# A helical minibinder for a bacterial plasmid stabilization protein

The target, a bacterial plasmid stabilization system protein: MYRIVFHKLVEEDLKKIDKSDVEKIFKTIEKKLMIDPISFGKPLIGELKGCRRLRIGIYRVVYRFDGEKVLVFILKIGFRRNSEVYMEAAKRINLPKVMC

The starting binder: SEERELRYGNTFPLVMMEVYRVADRLGISSKVAKEIADAVARVYKRAREAGDSPEEVARKLRRAARRLLRENQ

Computed backbone of the complex, before any changes:
């Protein structure tokens, strides 16, 4: 089972999301990404190469994982609309690695 | 510092995710779970404003979450 680590800006992402949808998103992260981050998300390309995205209704979770450390790093949670979630996630991949 | 801010930012979503997980396991309704999450968010805000260390913030959040979940079981 993978440990989840959130990028520091995910707190701000969650403020923009309806609370009942936040609950759904967290439950889906637990059921899917903590168990099998490879199978449930799809790989991304370009600036986000090495990251994956999980689709949850109108939301996207952009993440990467480390199979050796058994760690999933959640980079961004946002809306699918007009690729904004991916553009913002790309800005976050150059920040220092989060260590919990 | 940046590392300190990363630890704060990681703690809050983890505790919120735990609240929803435990509430579901205990049969607490989604409405009440959301109220608990809001109360935990207020504890987080106060602890950050007080200048608490990331470790103390984490302890306060987990303590509040556990108490509120038990009270609403």
């Amino acid at each position: 089972m993978y440990r989840i680590v959130f990028h520091k800006l995910v707190e701000e992402d969650l403020k923009k999301i309806d609370k009942s949808d936040v609950e759904k998103i967290f439950k889906t992260i637990e059921k899917k990404l903590m168990i099998d981050p490879i199978s449930f998300g799809k790989p991304l390309i370009g600036e986000l190469k090495g990251c994956r995205r999980l689709r949850i209704g109108i939301y996207r979770v952009v993440y990467r994982f480390d199979g050796e450390k058994v760690l999933v790093f959640i980079l961004k949670i946002g809306f699918r609309r007009n690729s904004e979630v991916y553009m913002e996630a790309a800005k976050r991949i150059n920040l220092p690695k989060v260590m919990c | 510092s940046e590392e300190r801010e990363l630890r704060y930012g990681n703690t809050f979503p983890l505790v919120m995710m735990e609240v929803y997980r435990v509430a579901d396991r205990l049969g607490i309704s989604s409405k009440v779970a959301k109220e608990i999450a809001d109360a935990v968010a207020r504890v987080y805000k106060r602890a950050r404003e007080a200048g608490d260390s990331p470790e103390e913030v984490a302890r306060k959040l987990r303590r509040a979450a556990r108490r509120l979940l038990r009270e609403n079981q």

The target's site has a hydrophobic centre, formed by Phe6 on a strand and Leu14 and Phe26 on helices, ringed by the charged Glu11, Lys19, Glu23, Lys27 and Glu30. The binder lays helix 1 across the centre and helix 2 along the rim. None of these binders has been made or tested; all structures and binding effects are predictions.

Each candidate edits the current lead, initially the starting binder, and replaces it only by improving on it.

## The middle of helix 1

Versus the current lead, the Y20N candidate is probably a much weaker binder. The binder's Tyr20 rests against the target's Glu23 and Phe26, whereas the Asn20 variant has no reliable placement. A short amide presumably cannot cover the surface that the ring does.

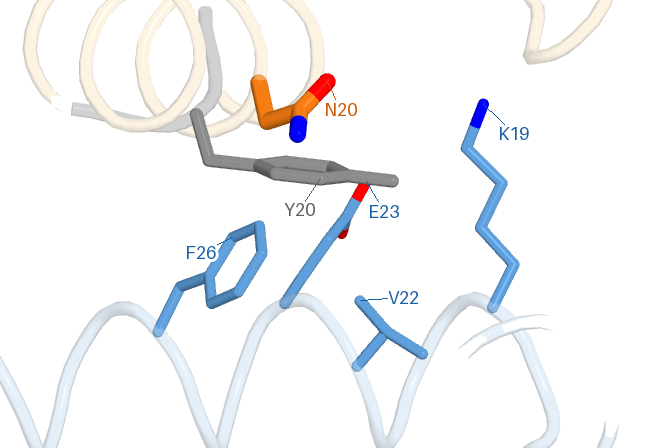
Y20N near the target's Glu23 and Phe26, with the old side chain gray, the new one orange and target residues blue. In every panel, a dashed line is a polar contact in that particular model; the discussion ignores those that don't recur across predictions.

With M17N in place, the binder is predicted to hold the target far more loosely. Its Met17 reaches the target's Ile4, Phe6, Phe26 and Glu30. Asn leaves the pose uncertain, plausibly because it is too short and polar for this oily hollow.

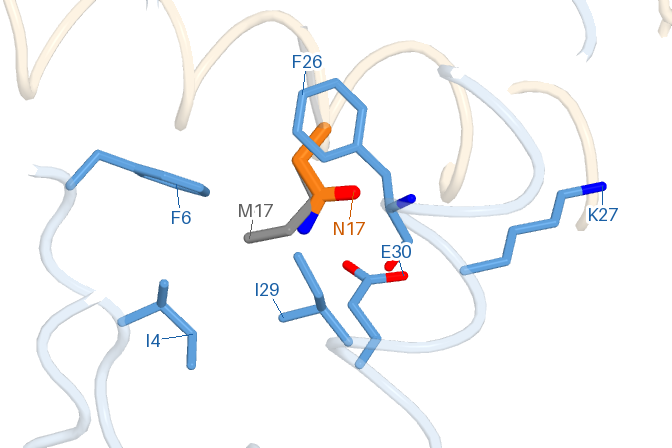
M17N overlaid on the earlier pose, near the target's Ile4, Phe6, Phe26 and Glu30.

## The early turns of helix 1 and the face of helix 2

Following P13G and K34Y together, the modelled complex is less stable. The binder's Pro13 sits on the target's Phe6 and Leu14, and its Lys34 lies along Lys19 and Ser20. The variant's position is unclear, and neither edit can be blamed alone.

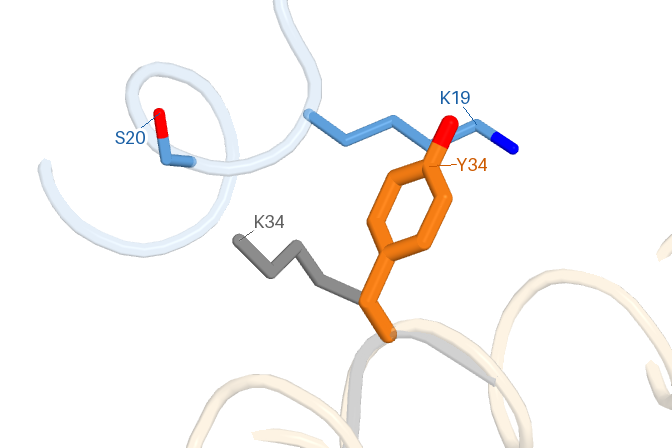
K34Y overlaid on the earlier pose, beside the target's Lys19 and Ser20.

The L14E candidate is probably a weaker binder than the current lead. The binder's Leu14 leans on the target's Phe6, and with Glu no dependable pose emerges. A carboxylate likely pays to shed water beside that ring.

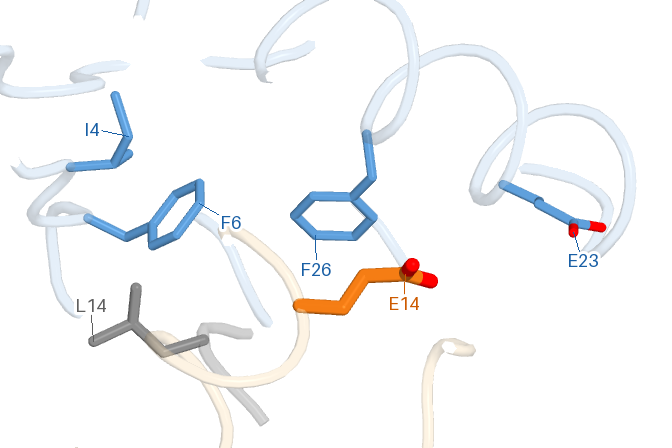
L14E near the target's Ile4, Phe6 and Phe26.

Once K34L is introduced, predicted binding is far looser. The binder's Lys34 meets the target's Lys19 and Ser20, while Leu yields no trustworthy arrangement. A purely hydrophobic side chain may suit this polar rim poorly.

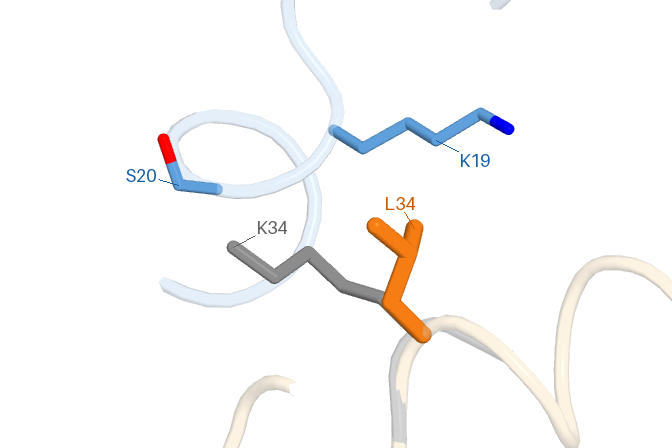
K34L overlaid on the earlier pose, beside the target's Lys19 and Ser20.

Following G9D, the computed complex is about equally stable, so the current lead stays. The binder's Gly9 grazes the target's Lys8, but Asp9 touches Lys19 in a different pose. The tie therefore says little about how Asp fits the original site.

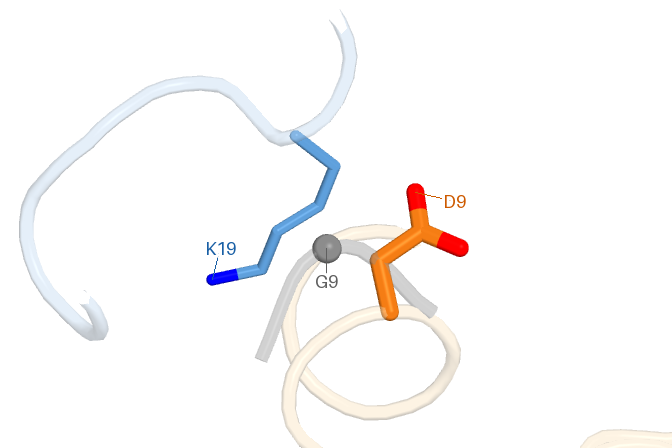
G9D beside the target's Lys19, with the old binder overlaid on the new pose.

Versus the current lead, Y44R probably gives a much weaker binder. The binder's Tyr44 rests on the target's Glu11 and hydrogen-bonds to it. Arg could in principle pair with that acid, yet no convincing pose results, suggesting that the ring's shape matters.

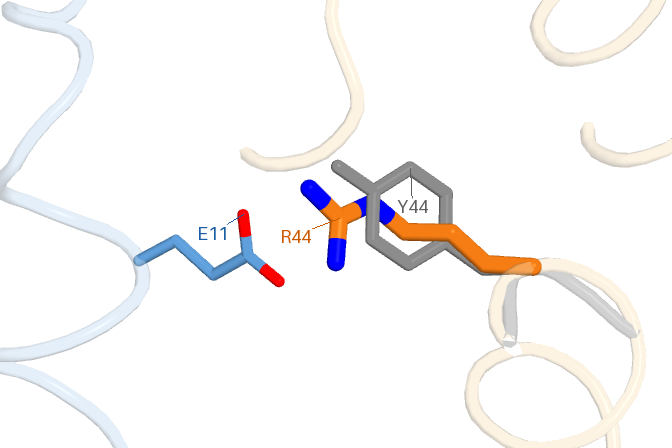
Y44R overlaid on the earlier pose, beside the target's Glu11.

With F12A and K34Y combined, the binder is expected to bind far more loosely. Ala removes the binder's Phe12 ring from the target's Glu11, while Tyr replaces the Lys beside the target's Lys19 and Ser20. The new contacts are unresolved, as is each edit's share of the loss.

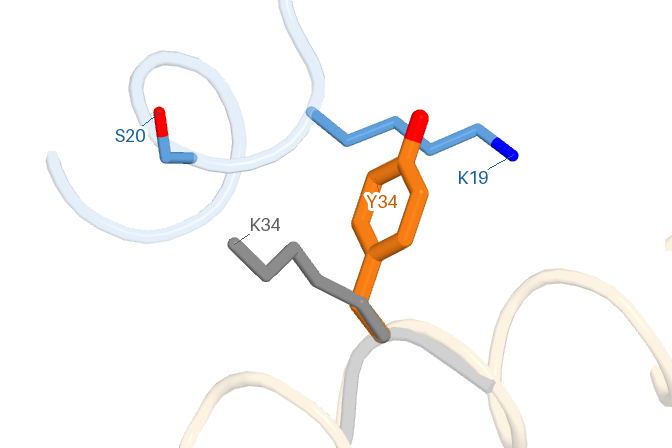
K34Y, from the pair with F12A, overlaid on the earlier pose near the target's Lys19 and Ser20.

## Positions facing Glu23

Following Y20R, the predicted complex is much less stable. The binder gives up Tyr20's contacts with the target's Glu23 and Phe26 and finds no settled pose. Since both short Asn and long Arg fare badly, the aromatic ring seems to be what counts.

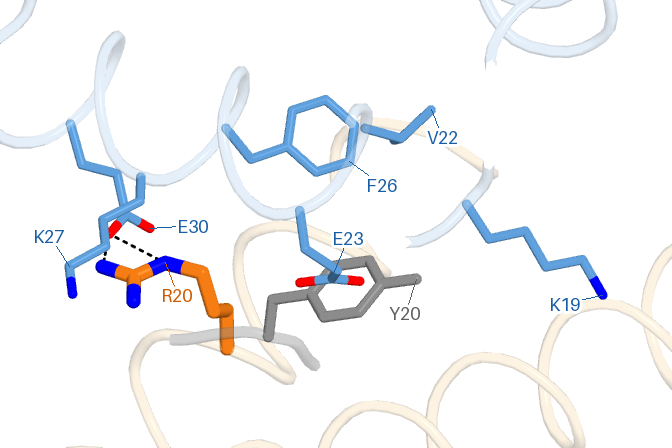
Y20R near the target's Glu23, Phe26, Lys27 and Glu30.

The S30E candidate is probably weaker than the current lead. The binder's Ser30 hydrogen-bonds to the target's Glu23. The variant's placement is doubtful, but swapping a hydrogen-bond donor for a second acid would be expected to cause repulsion.

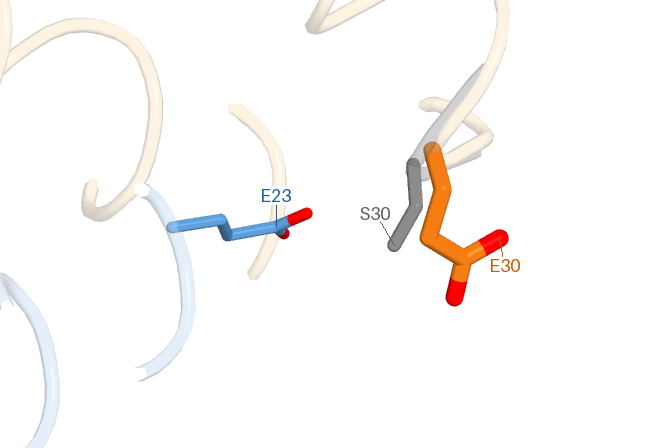
S30E overlaid on the earlier pose, beside the target's Glu23.

## The patch around Phe6 and Glu11

With P13R in place, modelled binding is far looser. The binder's Pro13 nestles against the target's Phe6 and Leu14, and the Arg variant cannot be placed with confidence. A long, charged side chain is probably hard to bury there.

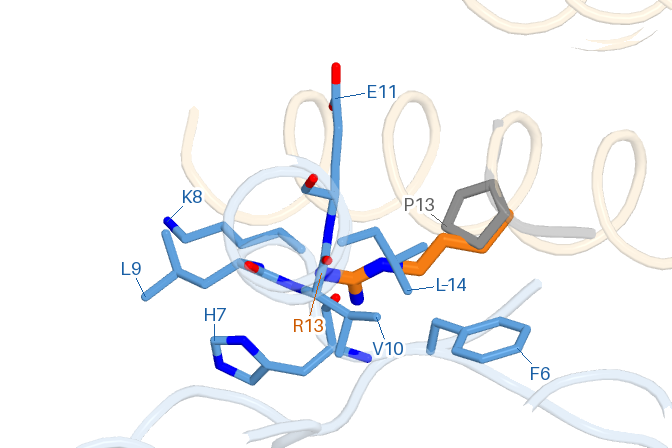
P13R overlaid on the earlier pose, near the target's Phe6, Val10, Glu11 and Leu14.

Following G9L, the computed complex is less stable. The binder's Gly9 only brushes the target's Lys8, and Leu gives no firm pose. Little contact is there to lose, so Leu's shape may simply fit badly.

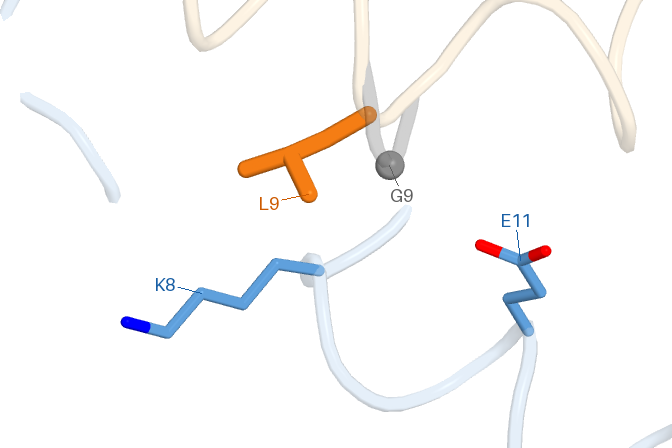
G9L beside the target's Lys8 and Glu11.

Versus the current lead, the candidate with M17Y and K34T is probably much weaker. Its pose is unreliable. A rigid Tyr may not follow the binder's Met17 between the target's Phe6 and Phe26, and Thr may fall short of the target's Lys19, but these effects cannot be separated.

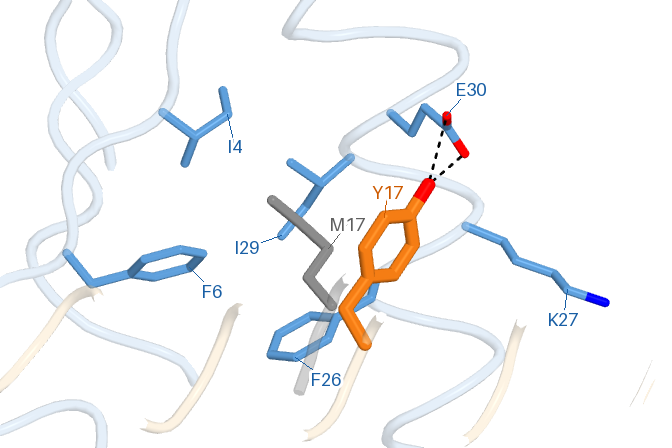
M17Y among the target's Ile4, Phe6, Phe26 and Glu30.

Once P13A and L14H are introduced, predicted binding is far looser. Both original binder residues touch the target's Phe6, and the variant has no clear placement. A smaller side chain and a more polar one may together leave that ring poorly covered.

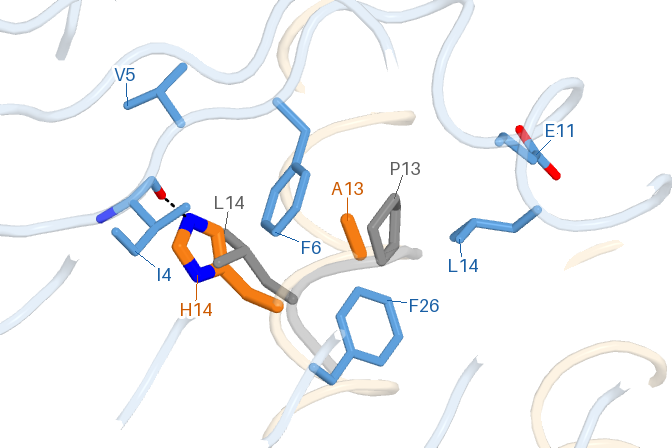
P13A and L14H near the target's Phe6, Leu14 and Phe26.

Following L6S and P13I, the modelled complex is more stable, and this candidate becomes the current lead. The binder's Ile13 keeps Pro's contacts with the target's Phe6 and Leu14 and adds Val10, Glu11 and Phe26. Its Ser6 meets the target's Val98, where Leu6 only skimmed Lys97. Elsewhere, the binder's Glu2 gains a salt bridge to Lys8, while its Met17 leaves Ile4. Fuller hydrophobic packing is a plausible explanation, consistent with the losses involving Gly, Ala and Arg at position 13, but neither edit is tested alone.

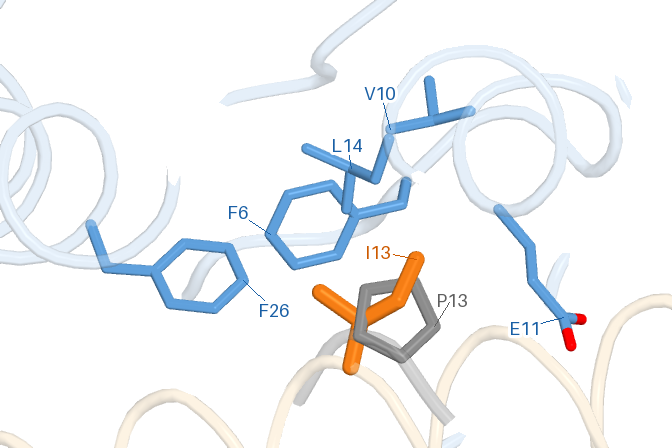
P13I among the target's Phe6, Val10, Glu11, Leu14 and Phe26.

Versus this new lead, the G9V candidate is probably a much stronger binder, and it takes over. The binder's Gly9, by now just grazing the target's Glu11, becomes a Val that presses on both Lys8 and Glu11. The binder's Asn10 also settles onto Phe6, although its Ile13 loses Glu11 and its Glu5 comes close to that like charge. Compact Val may fill a gap that suits Leu poorly, though Leu and Asp were tried before the edits at positions 6 and 13.

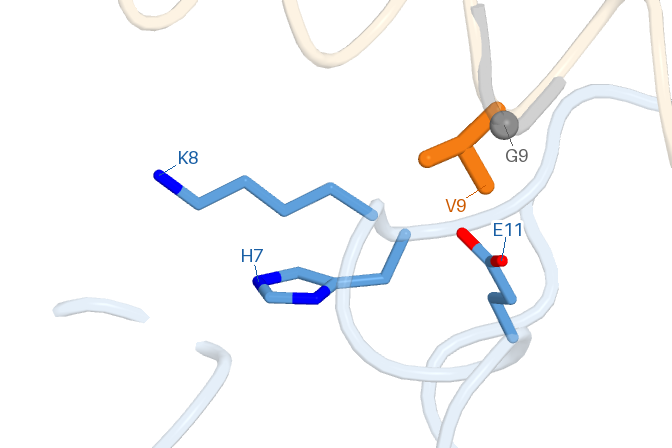
G9V beside the target's His7, Lys8 and Glu11.

## Helix 2 beside Lys19

With K34H in place, the binder is predicted to bind more tightly, and the edit is kept. In the current lead, the binder's Lys34 touches only the target's Lys19; His34 touches Glu23 as well. A mostly neutral ring may ease repulsion from Lys19 while retaining the polarity that Leu lacks. Tyr and Thr appear only in paired edits, so their own effects remain unknown.

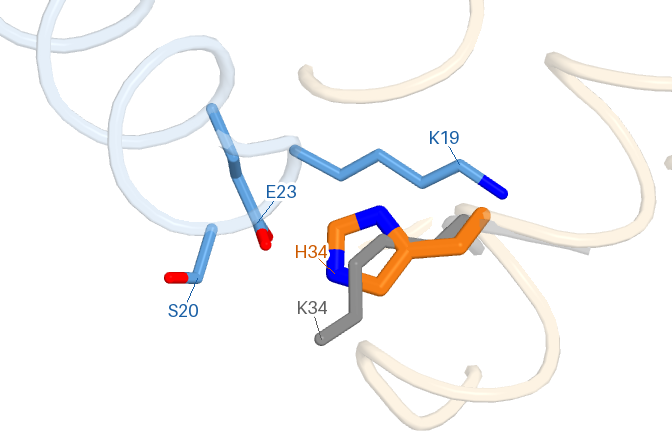
K34H near the target's Lys19, Ser20 and Glu23.

## What this target wants

The best design carries L6S, G9V, P13I and K34H, and is predicted to bind far better than the starting binder: SEERESRYVNTFILVMMEVYRVADRLGISSKVAHEIADAVARVYKRAREAGDSPEEVARKLRRAARRLLRENQ

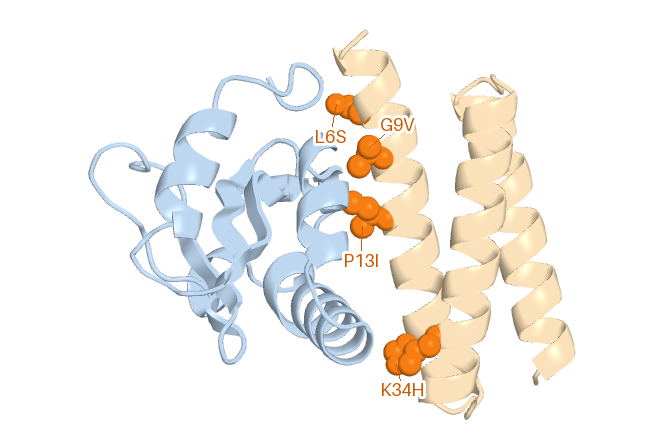
The final complex, with the target pale blue, the binder pale orange and side chains that differ from the start as orange spheres.

The predictions favor hydrophobic cover over the target's Phe6, Val10, Leu14 and Phe26, supplied by the binder's Ile13, Leu14, Met16, Met17 and aromatic Tyr20. They also favor compact Val at binder position 9, against the target's Lys8 and Glu11.

At the rim, they favor the binder's Ser30 as a hydrogen-bond partner for Glu23 and its His34 between Lys19 and Glu23. The final model also retains a hydrogen bond from the binder's Asn10 to the backbone of Phe6, and salt bridges from its Arg21, Asp24 and Asp38 to the target's Glu30, Lys27 and Lys19, respectively, though no candidate edits those positions.

The predictions argue against charged or short polar side chains in the centre (binder positions 13, 14, 17 and 20), an acid at 30, and Leu at 9 or 34. Arg at 44 is also disfavored in the starting binder, although Tyr44 is not among the final design's contacts.